The starting design was a 94-residue minibinder that sat against helices and strands of a bacterial ABM domain-containing protein.

Target sequence: MIDALIDEPVTLINAFTVPVDEAERFLHRWKDNARIMARQPGFLQARMYRSLVDDVELRFINVAEWESGKALDAARANPEFRASALRIVDDPDLHVTPRPVVYQVALEVQPGDLL

Starting binder: SDDDAEDELAYREFAASLTELLDDGGYRYAVDDERRIIDIFISNEGGPSRDELRDAGRKLQNWISMLFYVARKRFELFFDDDGDLVLRVTFKRR

Predicted structure:
Amino acid sequence: MIDALIDEPVTLINAFTVPVDEAERFLHRWKDNARIMARQPGFLQARMYRSLVDDVELRFINVAEWESGKALDAARANPEFRASALRIVDDPDLHVTPRPVVYQVALEVQPGDLL
Amino acid sequence: SDDDAEDELAYREFAASLTELLDDGGYRYAVDDERRIIDIFISNEGGPSRDELRDAGRKLQNWISMLFYVARKRFELFFDDDGDLVLRVTFKRR
Repeated sequence: MIDALIDEPVTLINAFTVPVDEAERFLHRWKDNARIMARQPGFLQARMYRSLVDDVELRFINVAEWESGKALDAARANPEFRASALRIVDDPDLHVTPRPVVYQVALEVQPGDLL
Repeated sequence: SDDDAEDELAYREFAASLTELLDDGGYRYAVDDERRIIDIFISNEGGPSRDELRDAGRKLQNWISMLFYVARKRFELFFDDDGDLVLRVTFKRR
């Protein structure tokens, strides 16, 4: 369901609210989701970032690079992924809120760039 | 125009995918294609508390959020006149 069938690279950034005492359980559940997505056609890489401080709303941010918006859209329909997502949201010991947004690169900067 | 046709197609594909998911899950829902609204009902039958209904609504909203990454959508949670929890999904126009 990407608003355009985009053939260009996209970045999925999913920011999560996660209670501090649920952090390790969340990461454990997320590994299953990550394994599924890592096998999908067009997946390039992902990094899960964890805040260094506890007093933040968005404790975890997952940044996933995809070859195209079409590839990302196809991956979301995978039944294993749907089941993995359900296990995260249905876990009675997890109180996670995902905030996913899809981006394209607007600016890249390397060391020494004059811009 | 081509942009309007693409926007309508995006809505139709979103609605078809979401209603398929809801059918598989046994959810009761109502579709208003003109307003691009899909209301999903969580029954108060059996005596759940309002907090329990809100929790179920939030979990459903979170699941849909994780499955429909790129659809332009907005969520609302409210109780209807019968006391059922409604998760309202609105597909946003371009």

All structures and binding effects described here were computed rather than measured, and may be mistaken.

The binder's second helix supplied most of the interface. Its Asn62 and Trp63 hydrogen-bonded to the target backbone at Val96 and Arg82, respectively, while its Trp63, Met66 and Leu67 covered a largely nonpolar target patch including Phe81, Ala85, Leu86, Val89 and Pro98. The following loop and the first helix reached the target's N-terminus. Each step was compared with the reference, the best design up to that point.

Once V70L was in the sequence, predicted affinity was lower. Val70, in the binder's loop, had rested against the target's Ile2 and Val102, whereas the variant could not be placed reliably. The longer leucine may have fitted that space poorly.

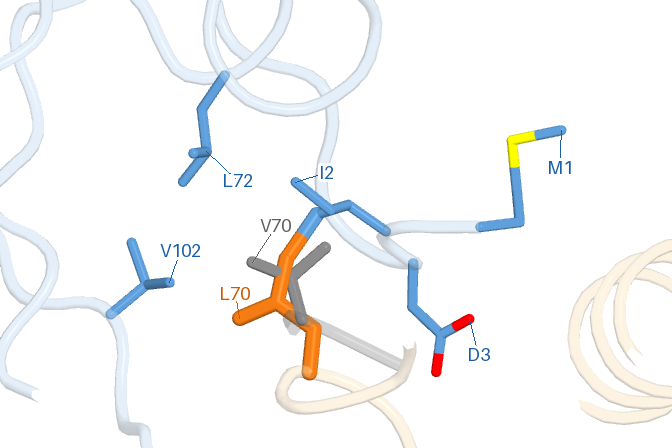
V70L near target Met1, Ile2 and Val102, with the old side chain gray, the new one orange and target residues blue. Only one of the repeated predictions is pictured each time, with dashes for its possible hydrogen bonds; the discussion ignores those that don't recur across predictions.

E13L, in the first helix, was predicted to favor binding. Glutamate had lain against the target's Met1; leucine met Ile2 and Leu5, hydrophobic partners that plausibly suited it better than a carboxylate. The binder's Leu9 also gained contact with target Leu5, and its Met66 with target Trp30, although its Arg72 lost a salt bridge to target Asp3. This variant became the reference.

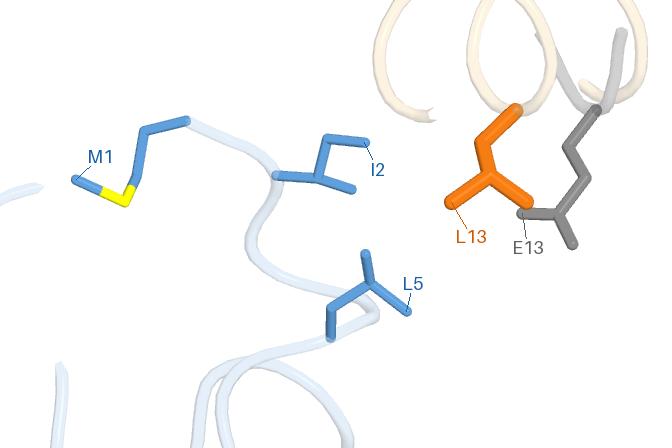
E13L beside target Met1, Ile2 and Leu5.

The expected effect of M66S+F68Y was much weaker binding. The binder's Met66 had nestled among target Trp30, Ala85 and Pro98, while its Phe68 only grazed Arg76 and Pro100. No dependable complex emerged. A small, polar serine probably left the nonpolar patch uncovered, though the tyrosine may have contributed.

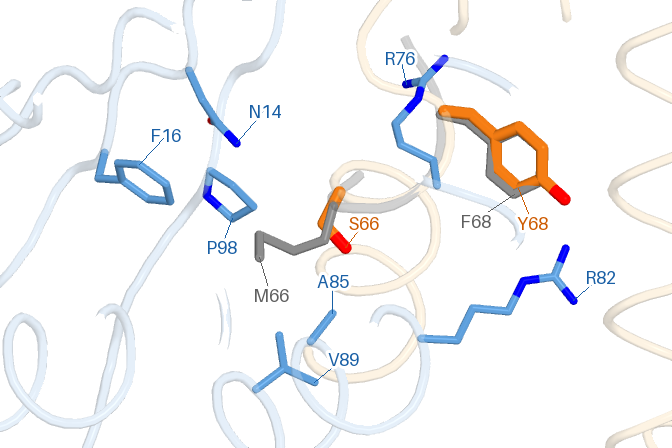
M66S+F68Y overlaid on the reference pose, near target Arg76, Ala85 and Pro98.

The binder bearing L21Y+R72K was predicted to engage the target far less tightly than the reference, and its position was uncertain. Its Leu21 had leaned on target Arg82, and its Arg72 had brushed Met1. Leucine can pack along the hydrocarbon stem of arginine, where a ring may have been too bulky, but neither mutation was tested alone.

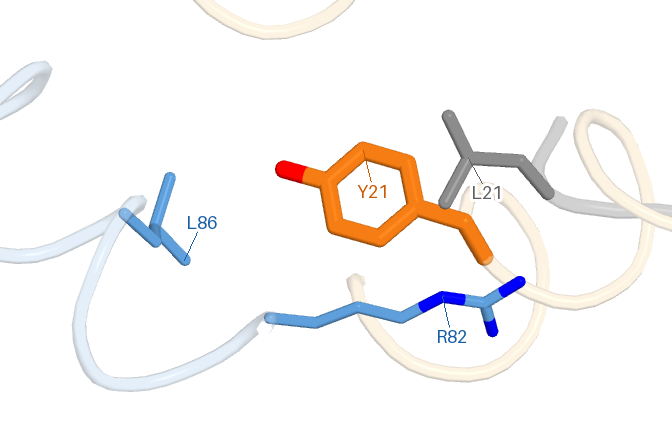
L21Y beside target Arg82 and Leu86.

With L21W alone, computed affinity fell. The leucine that had met target Arg82 was gone, and no reliable arrangement was found for the tryptophan variant. This single mutation suggested more directly that a large aromatic fitted the position poorly.

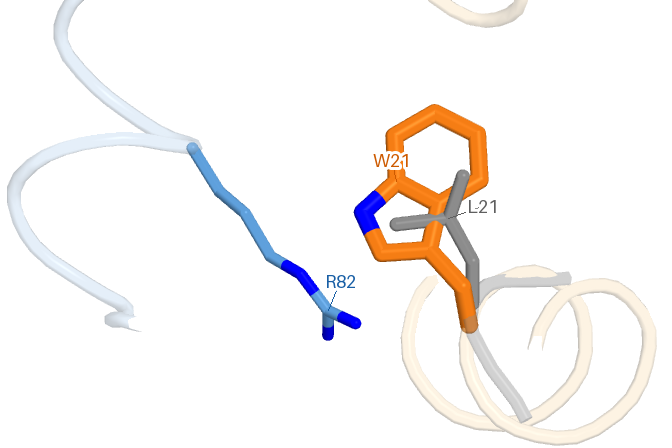
L21W overlaid on the reference pose, beside target Arg82.

L9M+D24L strongly disfavored binding in the model. The binder's Leu9 had touched target Leu5, and its Asp24 had just reached Arg82; the variant had no well-defined placement. Either altered packing or the loss of a negative charge near the arginine could have been responsible.

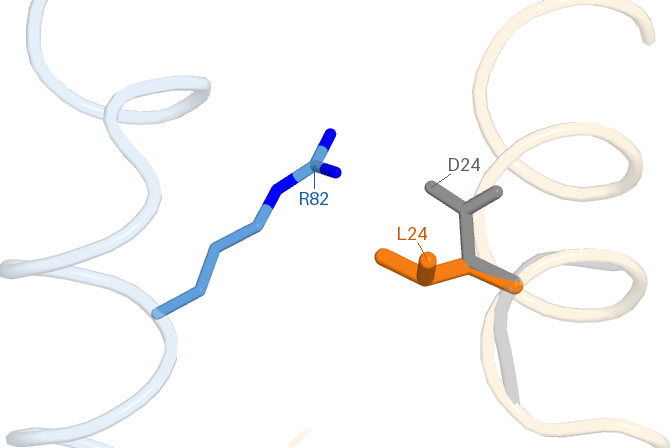
D24L overlaid on the reference pose, beside target Arg82.

Y69R+V70A was expected to make binding much weaker. The binder's Tyr69 had lain against target Leu12, Leu72, Arg76 and Val102, while its Val70 had no persistent partner in this reference. The new contacts could not be assigned, but arginine may have been unwelcome among nonpolar residues and beside another positive charge. The alanine's share remained unknown.

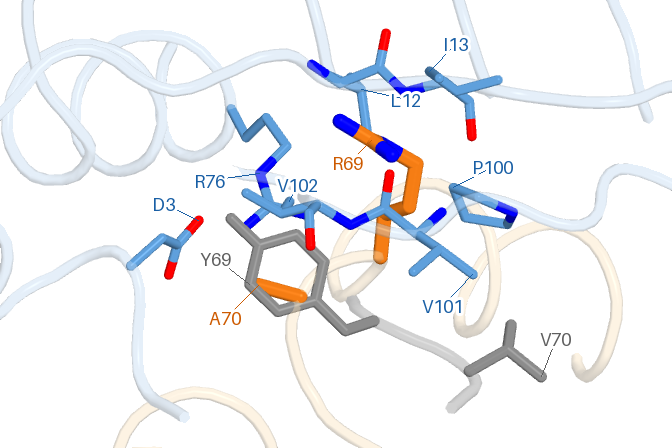
Y69R+V70A overlaid on the reference pose, near target Leu12, Arg76, Pro100 and Val102.

The binder carrying F68M held the target less tightly in the prediction. Phenylalanine had skimmed target Arg76 and Pro100, and methionine skimmed only Arg76. Meanwhile, the binder's Trp63 lost both its hydrogen bond to the target's Arg82 backbone and its packing against Ala85, suggesting that the ring at position 68 helped seat the helix.

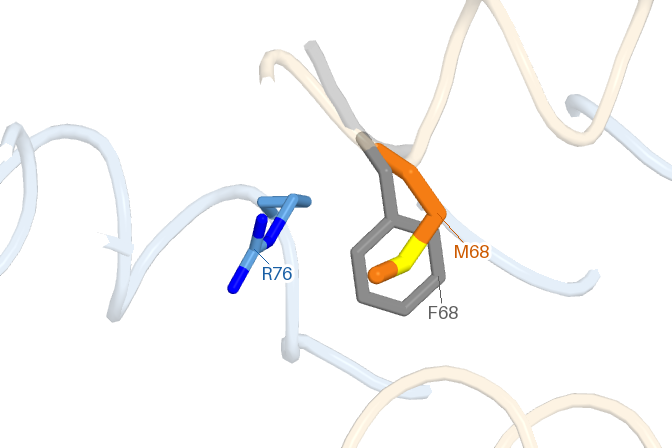
F68M beside target Arg76.

Once F68L was introduced, predicted affinity dropped. Leucine exchanged the ring's light contacts for packing against target Met1, which the binder's Leu13 also reached, but its Met66 lost target Trp30. Both aliphatic replacements thus appeared to disturb contacts elsewhere on the second helix.

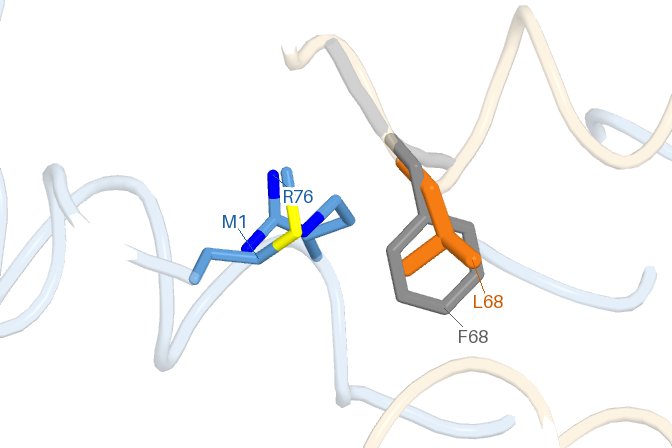
F68L with target Met1 and Arg76.

L9K+L13F was computed to disfavor binding sharply. Both binder leucines had contacted target Leu5, with Leu13 also meeting Ile2, and the variant gave no trustworthy complex. Added charge, added bulk or both may have spoiled this small hydrophobic cluster.

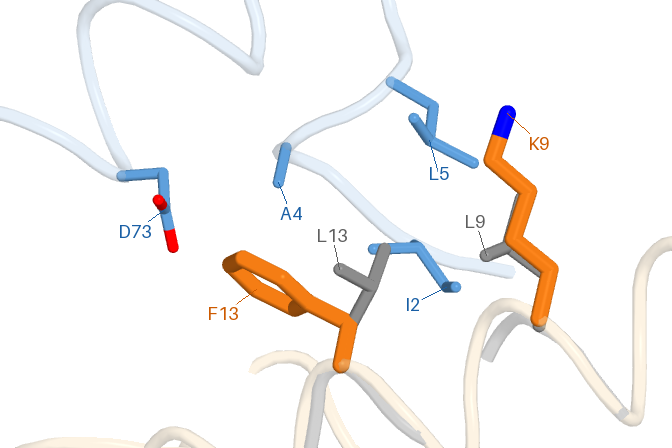
L9K+L13F overlaid on the reference pose, near target Ile2, Ala4, Leu5 and Asp73.

The predicted effect of A10R+N62E was far weaker binding. The binder's Ala10 had sat against target Ile2, and its Asn62 had contacted Val89 and Pro98 while hydrogen-bonding to the Val96 backbone. The variant's geometry was unresolved, but either change could have hurt: arginine needs much more room than alanine, and a carboxylate cannot donate a hydrogen bond as an amide can.

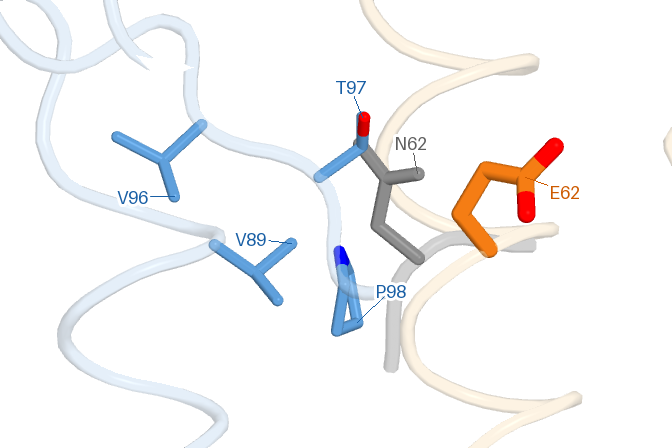
N62E among target Val89, Val96, Thr97 and Pro98.

The binder bearing L13V+G25Y was modelled as engaging the target more tightly than the reference. Valine kept target Ile2 but lost Leu5. Tyrosine lightly touched target Arg82, Ala83 and Leu86, where glycine had made no lasting contact. Replacing a flexible glycine might also have steadied the first helix, although the gain could not be assigned to either mutation. Both were carried forward in the new reference.

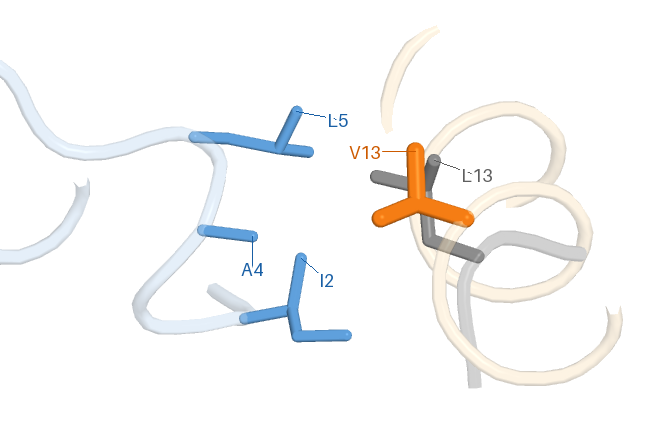
L13V beside target Ile2, Ala4 and Leu5.

With S17A+Y69L in place, computed affinity was much lower. Alanine removed a hydrogen bond from the binder's Ser17 to target Arg76. Leucine kept the tyrosine's contacts with target Leu12, Arg76, Pro100 and Val102 but lost Leu72. The binder's Phe68 also left Arg76, while its Tyr25 settled against target Leu86. A looser hold around Arg76 was one possible explanation.

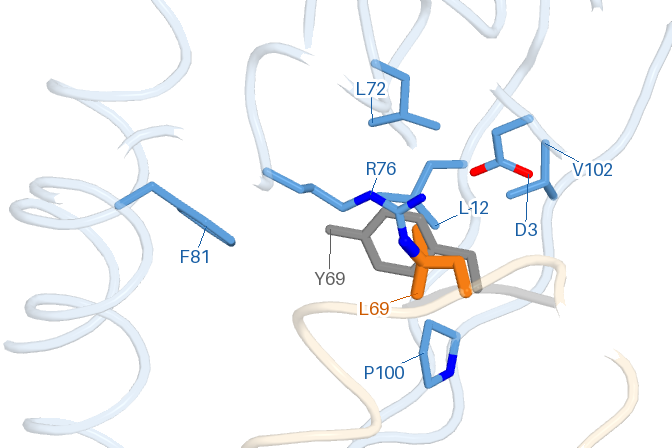
Y69L among target Leu12, Leu72, Arg76, Pro100 and Val102.

L21D+K59M was predicted to work heavily against binding. The binder's Leu21 had packed against target Arg82, and its Lys59 had been at the edge of Val89 and Asp90. The variant could not be positioned with confidence. Aspartate might seem a natural partner for arginine, but any attraction apparently failed to offset the loss of the leucine, the lysine or both.

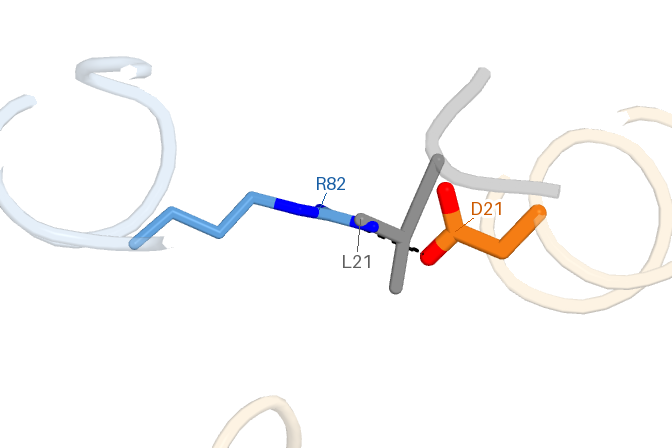
L21D beside target Arg82.

The expected result of D24P was weaker binding. In this reference the binder's Asp24 formed a salt bridge with target Arg82, whereas proline found no regular partner. Lacking a backbone amide hydrogen, proline may also have disturbed the first helix.

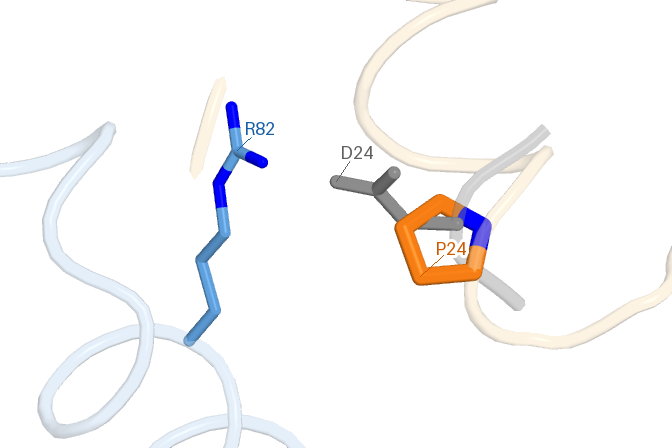
D24P beside target Arg82.

The binder with L21M+L67F engaged the target far less tightly in the model. Methionine still met target Arg82. Phenylalanine preserved the backbone hydrogen bond to target Arg76 and the contacts with Phe81 and Arg82, and added packing against Arg76 and Ala85. These richer contacts did not explain the decline.

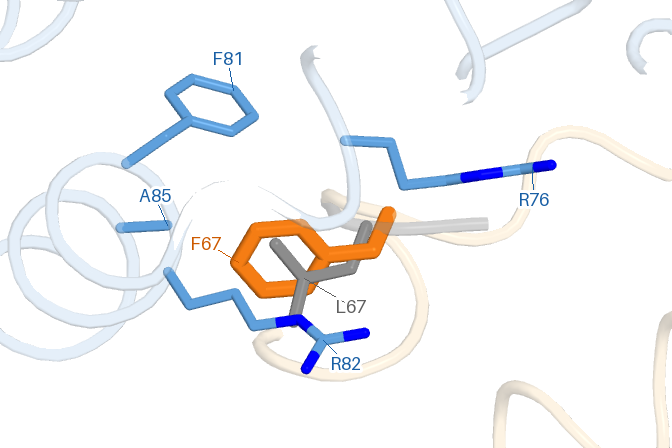
L67F among target Arg76, Phe81, Arg82 and Ala85.

Once V13L+Y69G was in the sequence, predicted affinity was higher, and both mutations were kept. Leucine contacted target Met1 and Leu5 in place of valine's Ile2. Glycine gave up the tyrosine's broad packing and only grazed target Arg76 and Pro100. However, the binder's Val70 now lay against target Arg99 and formed a backbone-to-backbone hydrogen bond with Pro100, while its Phe68 moved from target Arg76 to Met1. Glycine's flexibility may have let the loop approach the target strand, though its effect was not separated from the leucine's.

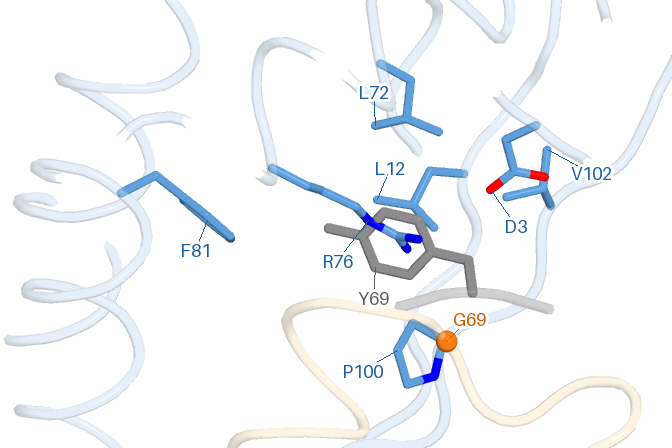
Y69G among target Leu12, Leu72, Arg76, Pro100 and Val102.

This variant was the best of the series. It differed from the start by E13L+G25Y+Y69G, had a confidently modelled interface and was predicted to bind far better.

Final binder: SDDDAEDELAYRLFAASLTELLDDYGYRYAVDDERRIIDIFISNEGGPSRDELRDAGRKLQNWISMLFGVARKRFELFFDDDGDLVLRVTFKRR

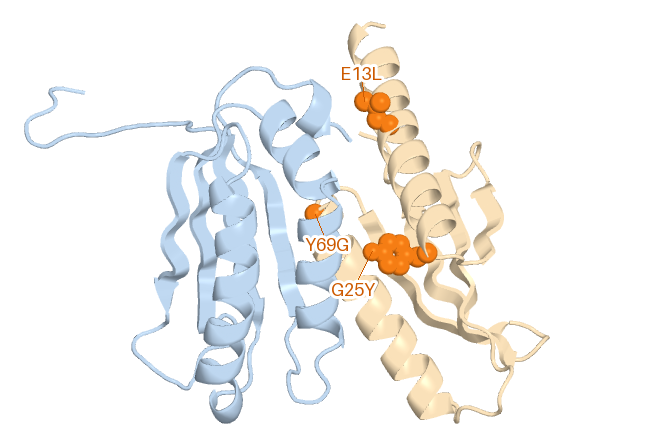
The final complex, with the target pale blue, the binder pale orange and side chains that differ from the start as orange spheres.

Overall, the predictions favored a binder whose second helix covered the target's nonpolar patch with Trp63, Met66 and Leu67, with Asn62 and Trp63 hydrogen-bonding to the target backbone. Phenylalanine was preferred to methionine or leucine at binder position 68. On the first helix, they favored aliphatic Leu9, Ala10 and Leu13 against the target's N-terminus, and Leu21 with an acidic Asp24 beside target Arg82. The best design also had Tyr25 and a Gly69–Val70 loop bonded to the target strand, although the tyrosine and glycine were each tested only alongside another mutation.

The single changes to avoid in the binder, by these predictions, also included tryptophan at 21, proline at 24 and leucine at 70. Paired mutations argued more tentatively against new charges at 9, 10, 21, 62 or 69, a small polar residue at 66, and aromatic rings at 13 or 67.